A tyrosine on a beta strand, with a lysine and a pair of prolines in the loop just beyond it, marks this site on a DUF4926 domain-containing protein from Oxalobacteraceae. The binder is an antibody Fv.

Target: MKFEQYDVVRLKGLHMQVRDHADEFNLRLPVAGDVATIVEVYSKPPGYVLECSDRTGITQWLIAFGPDDVELELVE

Starting design: VH: QVQLQQSGAELVKPGASVKLSCKASGYTFTSYYINWVRQRPEQGLEWIGWINPGSGGTQYNEKFKGKATLTTDTSSSTAYMQLSRLTSEDSAVYFCAREERFGLFIYWGQGTLVTVSA VL: DIVMTQSPATLSVTPGDRVSLSCRASQSIGMSLHWYQQKSHESPRLLIKYATYLASGIPSRFSGSGSGSDFTLSINSVEPEDVGVYYCQNYSDGLVTFGAGTKLELK

Computed backbone of the complex, before any changes:
């Protein structure tokens, strides 16, 4: 199954080293269980840009993932 | 602390080749592509190509195929660009930049000036 | 090949002005557009990622808008240190394309 732009997804698994993304551009690292919105979808090579915001709309992280970097499930 | 330290200025003659370096530190070198960008005097930015240090894979702007050759040395965390058969049109500042997946550039080297003069 | 067209080529402003810089893609690129600032004798600096997301450490007077093929970088009150050249940049299918740039200068 593939996901589309603006789908809301949950991170079921995280299969990459994300500590290299922990810089001034993200407030915290992604963790399994996070709910994110797909901002962009790439096909060549395949991948997703995901954005996770807190309850007040403040972006916690915005990171691009390859297809094997993360396991996603659609949230209703 | 991510840093990209580029080699010093080059003064070279037409027809020669030059090999520029971009030494990375503060991160896992093989986890990020290195891109190279040219800026001629009073001109905009021109993308040259990228290299994946983990695999050695490359992609070039068609304009630079045959002119630029990208390589890496993972033991020294250094990316290289060789420019061949130099002409005055190759006189420029050359930047390296670390690619944050899908063509986003946060960390840049300071640039290397190449001057091609008879 | 995707062409990125920036306008105007040069923009002369007075500190405090609200300004807008245009970047147009020759085809739809979604949100795969980034904005950079380059000051004289410096490396480019990321300002806006994915069309609308302000990069860390960038003053809030900068903002980005647009999606698809028509994008705008806005500075709501220009400061003297904002002098420089502003580039938009797209990524598509492993290829990187920069616009020609908009030079921002003081009157």
């Amino acid at each position: 199954m593939k996901f589309e732009q603006y789908d809301v997804v949950r991170l079921k698994g995280l299969h990459m080293q994300v500590r290299d993304h922990a810089d001034e551009f993200n407030l915290r690292l992604p963790v399994a269980g996070d709910v994110a919105t797909i901002v962009e979808v790439y096909s060549k090579p395949p991948g997703y840009v995901l954005e996770c915001s807190d309850r007040t709309g403040i972006t916690q992280w915005l990171i691009a993932f390859g297809p094997d970097d993360v396991e996603l499930e659609l949230v209703e | 602390q991510v840093q990209l330290q580029q080699s010093g200025a080059e003064l070279v003659k037409p027809g020669a080749s030059v090999k520029l370096s971009c030494k990375a530190s503060g991160y896992t070198f093989t986890s990020y592509y290195i891109n190279w960008v040219r800026q001629r005097p009073e001109q905009g930015l021109e993308w040259i190509g990228w290299i994946n240090p983990g695999s050695g894979g490359t992609q070039y702007n068609e304009k630079f195929k045959g002119k630029a050759t990208l390589t890496t040395d993972t033991s020294s965390s250094t990316a290289y660009m060789q420019l061949s058969r130099l002409t005055s049109e190759d006189s420029a500042v050359y930047f390296c930049a670390r690619e944050e997946r899908f063509g986003l550039f946060i960390y840049w080297g300071q640039g290397t000036l190449v001057t091609v003069s008879a | 090949d995707i062409v990125m067209t920036q306008s105007p080529a040069t923009l002369s402003v007075t500190p405090g002005d609200r300004v807008s810089l245009s970047c147009r893609a020759s085809q739809s690129i979604g949100m795969s557009l980034h904005w950079y600032q380059q000051k004289s004798h410096e490396s480019p600096r990321l300002l806006i990622k994915y069309a609308t997301y302000l990069a860390s450490g960038i003053p809030s007077r900068f903002s980005g808008s647009g999606s698809g093929s028509d994008f705008t970088l806005s500075i709501n009150s220009v400061e003297p240190e904002d002098v420089g050249v502003y580039y938009c940049q797209n990524y598509s299918d492993g290829l990187v394309t920069f616009g020609a740039g908009t030079k921002l200068e003081l009157k």

All structures and binding effects here are computed, and would need experiments to confirm them. Antibody residues are marked VH or VL and numbered sequentially along each chain; unmarked residues, such as that tyrosine, Tyr42, are the target's. Each candidate is compared with the template, the best design so far.

What happens with VL Y91N, in CDR-L3? Prediction: the edit is deleterious. VL Tyr91 packs against Tyr42, whereas the asparagine candidate cannot be placed on the target with confidence. A small polar side chain probably cannot replace the ring's broad surface.

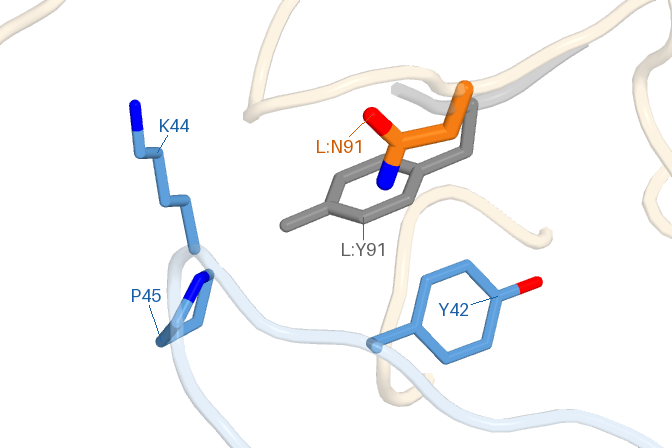
VL Y91N near Tyr42, Lys44 and Pro45, with the old side chain gray, the new one orange and target residues blue. In every panel, a dashed line is a polar contact in that particular model; only those that persist from model to model count as bonds in the text.

How does VL G94Y fare, in the same loop? Prediction: it is beneficial, and becomes the template. Glycine only grazes Lys44, while tyrosine lies against Lys44 and Pro45. The lysine's hydrocarbon stem and the proline ring are plausible partners for an aromatic face.

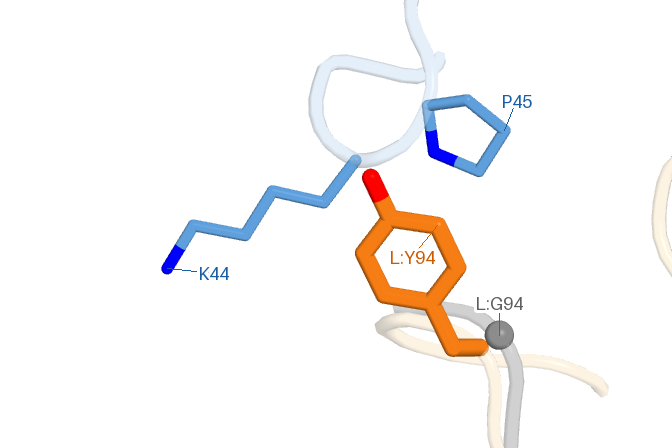
VL G94Y beside Lys44 and Pro45.

What about VL M31R, in CDR-L1? Prediction: this is helpful, and is carried forward. Arginine keeps methionine's packing on Val39 and its backbone hydrogen bond to Glu40, and also reaches Tyr6. That extra reach may explain the gain.

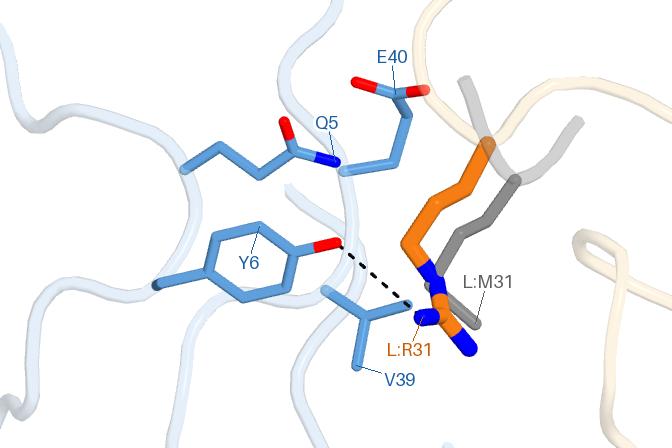
VL M31R with Tyr6, Val39 and Glu40.

What does VH F102L do in CDR-H3? Prediction: it is harmful. Phenylalanine touches Tyr42, Pro45, Pro46, Gly47 and Ala64; leucine misses Pro46. Hydrogen bonds appear elsewhere, but VH Arg101 leaves Phe65, and VL Arg31 leaves Tyr6 and Val39. The larger, flat ring seems to fit this patch better.

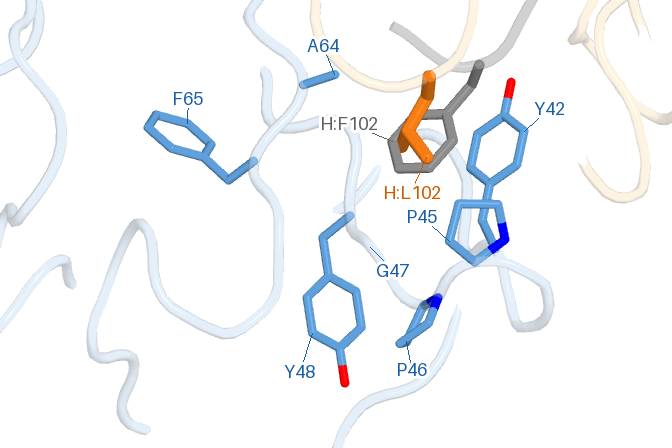
VH F102L among Tyr42, Pro45, Pro46, Gly47 and Ala64.

And VH Y32H, in CDR-H1? Prediction: the edit is beneficial, giving a new template. The tyrosine, hydrogen-bonded to the Asp20 backbone at the start, by now only brushes Asp20 and His21. Histidine restores that bond, perhaps because its smaller ring fits more easily, and VH Ile106 comes to rest on Asp23.

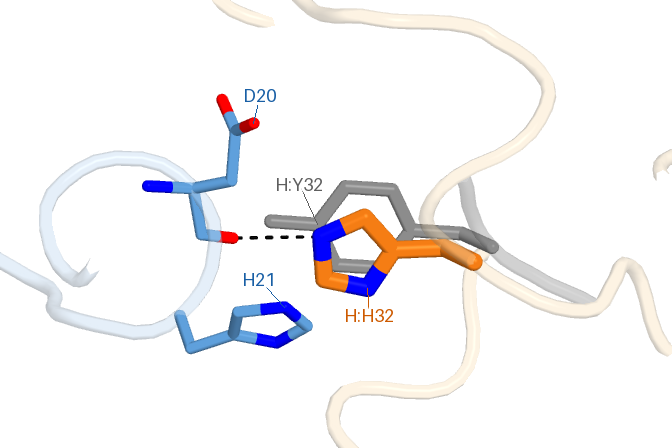
VH Y32H next to Asp20 and His21.

What follows from VH S55N, in CDR-H2? Prediction: the effect is neutral, so the template stands. Neither serine nor asparagine makes lasting contact with the target, which leaves the new amide without a partner there.

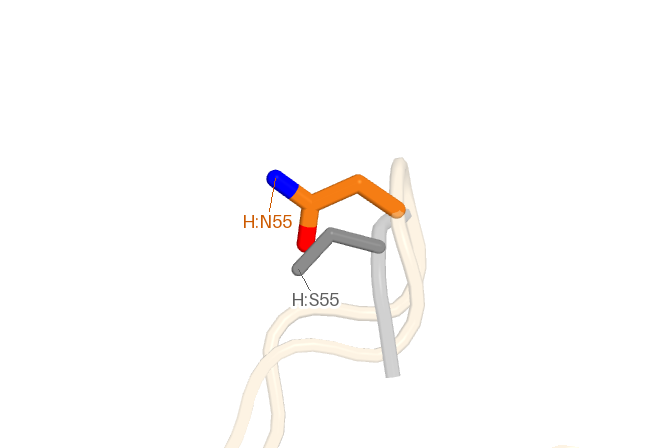
VH S55N, with no target residue close enough to draw.

How about nearby VH G57Q? Prediction: it is harmless, and is not adopted. Glutamine, like glycine, stays clear of the target. Elsewhere VL Arg31 gains a hydrogen bond to Tyr6, while VL Lys49 loses Phe25 and VL Ser56 loses Glu24, to no net effect.

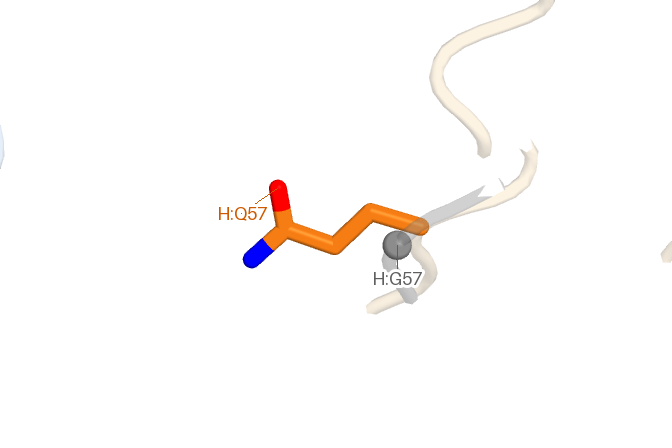
VH G57Q, with no target residue within drawing range.

What does VL S92R do in CDR-L3? Prediction: the result is neutral, and serine stays. Serine has no stable contact; arginine forms a salt bridge with Glu40, hydrogen-bonds to the Val41 backbone and leans on Tyr42. Meanwhile VH Ile106 loses Asp23. The cost of taking charged groups out of water may offset the new bonds.

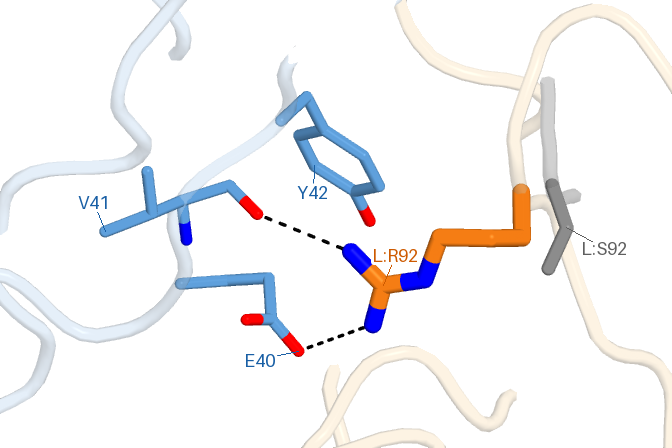
VL S92R with Glu40, Val41 and Tyr42.

What comes of VL S56D, in CDR-L2? Prediction: it is strongly deleterious. Serine rests against Glu24 and Phe25, but aspartate yields no reliable model of the complex. Repulsion from Asp23 and Glu24 is a likely cause.

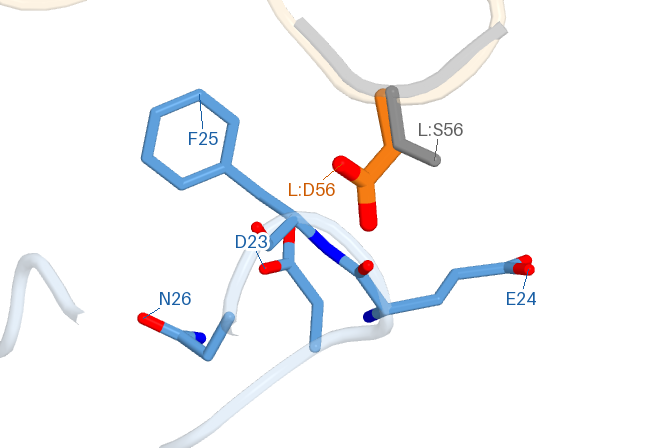
VL S56D laid onto the earlier design's pose, near Asp23, Glu24 and Phe25.

Where does VL Y53R, also in CDR-L2, lead? Prediction: the edit is harmful. Tyrosine covers Val39, Glu51 and Leu62. Arginine keeps Glu51 and Leu62 and forms a salt bridge with the glutamate, but gives up Val39. Covering the nonpolar surface appears to matter more than pairing charges.

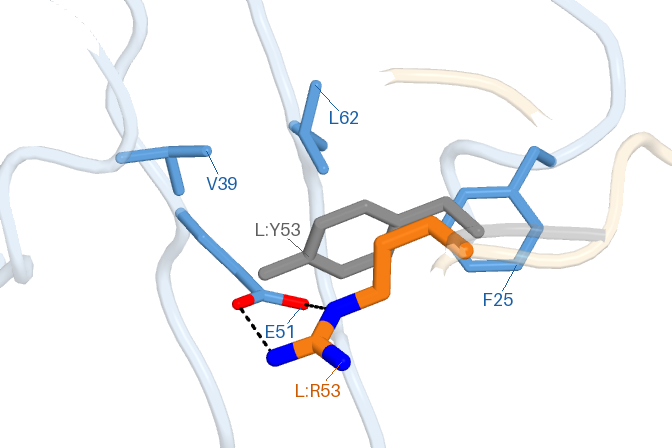
VL Y53R with Val39, Glu51 and Leu62.

What if the edit is VL S56W? Prediction: it is harmless, and the template is unchanged. Tryptophan packs on Glu24 and Phe25 as serine does, adding a hydrogen bond to Glu24. Since bulk is tolerated, aspartate's problem was more probably its charge.

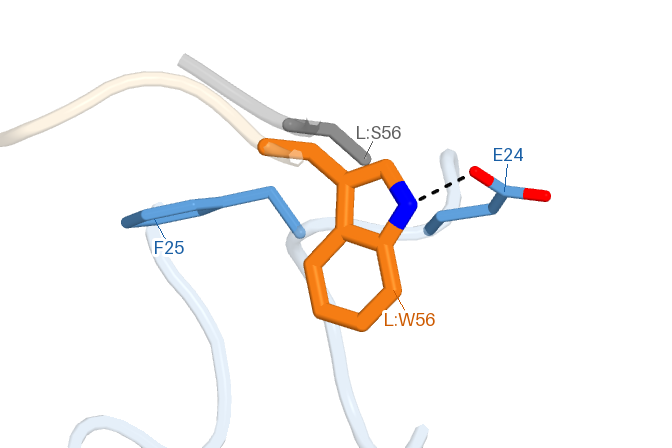
VL S56W against Glu24 and Phe25.

How does VL D93Q fare in CDR-L3? Prediction: this is very harmful. Aspartate lies against Lys44, whereas glutamine holds no lasting contact. The binder shifts, VH Arg101 comes off Ala64 and Phe65, and VL Lys49 loses its salt bridge with Asp23. A negative charge near the lysine may help position the loop.

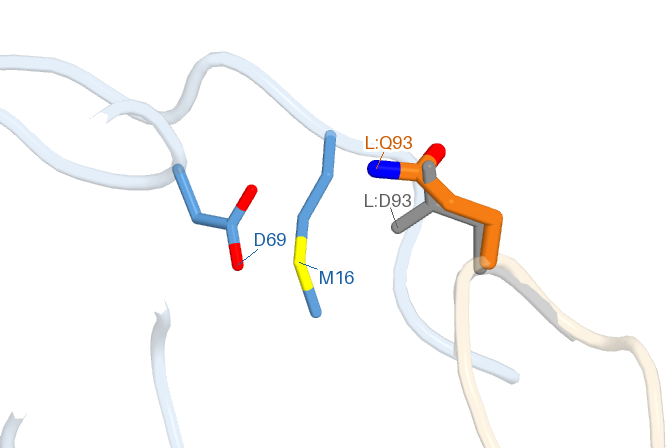
VL D93Q with Met16 and Asp69, the old binder laid onto the new pose.

What does VH R101T do in CDR-H3? Prediction: the edit is severely deleterious. Arginine hydrogen-bonds to the Ala64 backbone, packs on Ala64 and Phe65, and forms a salt bridge with Asp69. Threonine merely skims His21 and Ala64, and VL Lys49 loses Phe25. Both length and charge probably count, though this edit cannot separate them.

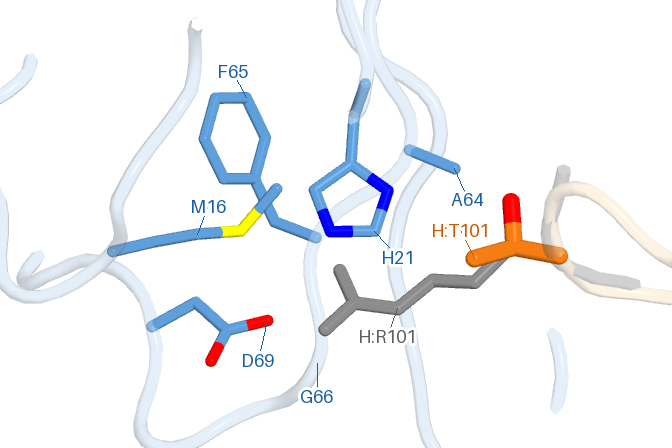
VH R101T with His21, Ala64, Phe65 and Asp69.

And VL S32R, in CDR-L1? Prediction: it is neutral, and is left behind. Both residues bond to Glu40 through their backbone and pack on Tyr42. Arginine trades serine's hydrogen bond to Tyr42 for packing and a salt bridge with Glu40, apparently an even exchange.

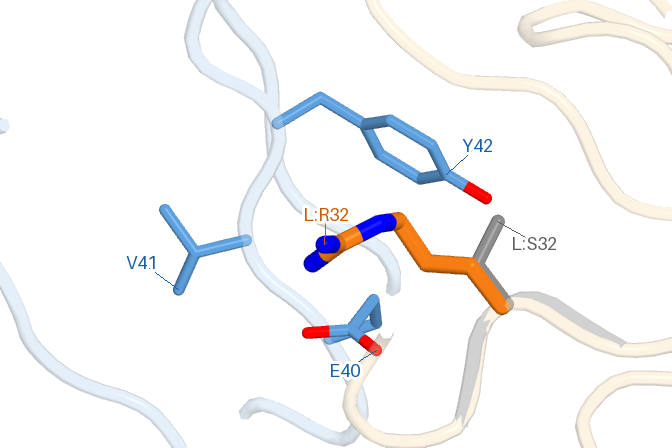
VL S32R beside Glu40 and Tyr42.

What happens with VL D93Y? Prediction: it is strongly harmful. In place of aspartate's contact with Lys44, there is no dependable placement to inspect. Tyrosine and glutamine both remove the charge and enlarge the side chain, so either property could be responsible.

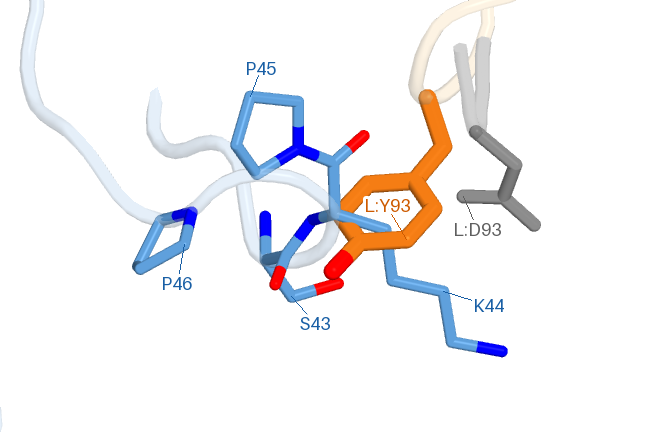
VL D93Y laid onto the earlier design's pose, near Ser43, Lys44 and Pro45.

What about VL Y91T? Prediction: the effect is highly deleterious. Threonine hardly reaches Tyr42, where tyrosine packed. VL Ser32 gains a hydrogen bond to Glu40, but VL Asp93 and VL Tyr94 both lose Lys44. Taken with the asparagine result, this suggests that the ring also supports the rest of CDR-L3.

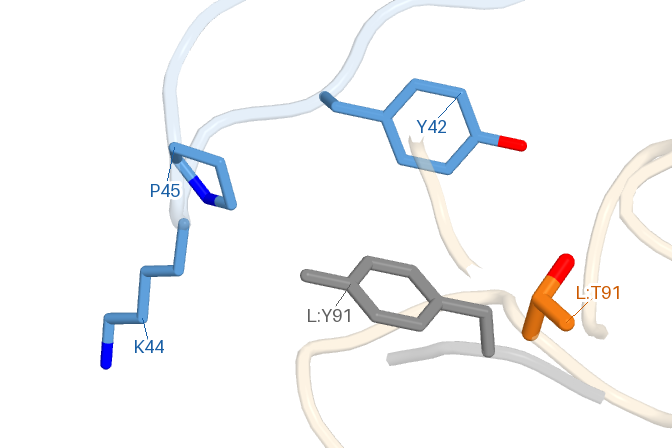
VL Y91T with Tyr42, Lys44 and Pro45.

The best design carries VH Y32H and VL M31R/G94Y. It is predicted to bind far better than the starting design, with moderate confidence in the modelled interface.

Final design: VH: QVQLQQSGAELVKPGASVKLSCKASGYTFTSHYINWVRQRPEQGLEWIGWINPGSGGTQYNEKFKGKATLTTDTSSSTAYMQLSRLTSEDSAVYFCAREERFGLFIYWGQGTLVTVSA VL: DIVMTQSPATLSVTPGDRVSLSCRASQSIGRSLHWYQQKSHESPRLLIKYATYLASGIPSRFSGSGSGSDFTLSINSVEPEDVGVYYCQNYSDYLVTFGAGTKLELK

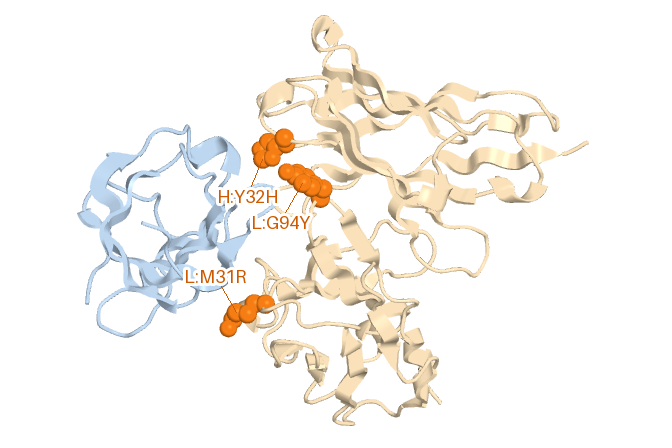
The final complex, with the target pale blue, the binder pale orange and side chains that differ from the start as orange spheres.

So what does this target want? The predictions favor aromatic rings around Tyr42 and the loop after it, supplied by VH Phe102, VL Tyr91 and VL Tyr94, with the short, acidic VL Asp93 beside Lys44. They favor a long, positive side chain at VH 101, spanning Ala64, Phe65 and Asp69, and a tyrosine at VL 53 over Val39 and Leu62. At the edges, they prefer VL Arg31 reaching Tyr6 and VH His32 bonding to the Asp20 backbone.

They argue against shrinking the rings at VH 102 and VL 91, replacing VH Arg101 or VL Asp93, or putting an acid at VL 56 beside Glu24. New salt bridges to Glu40 or Glu51 bring no predicted gain, and neither do the CDR-H2 edits that never reach the target.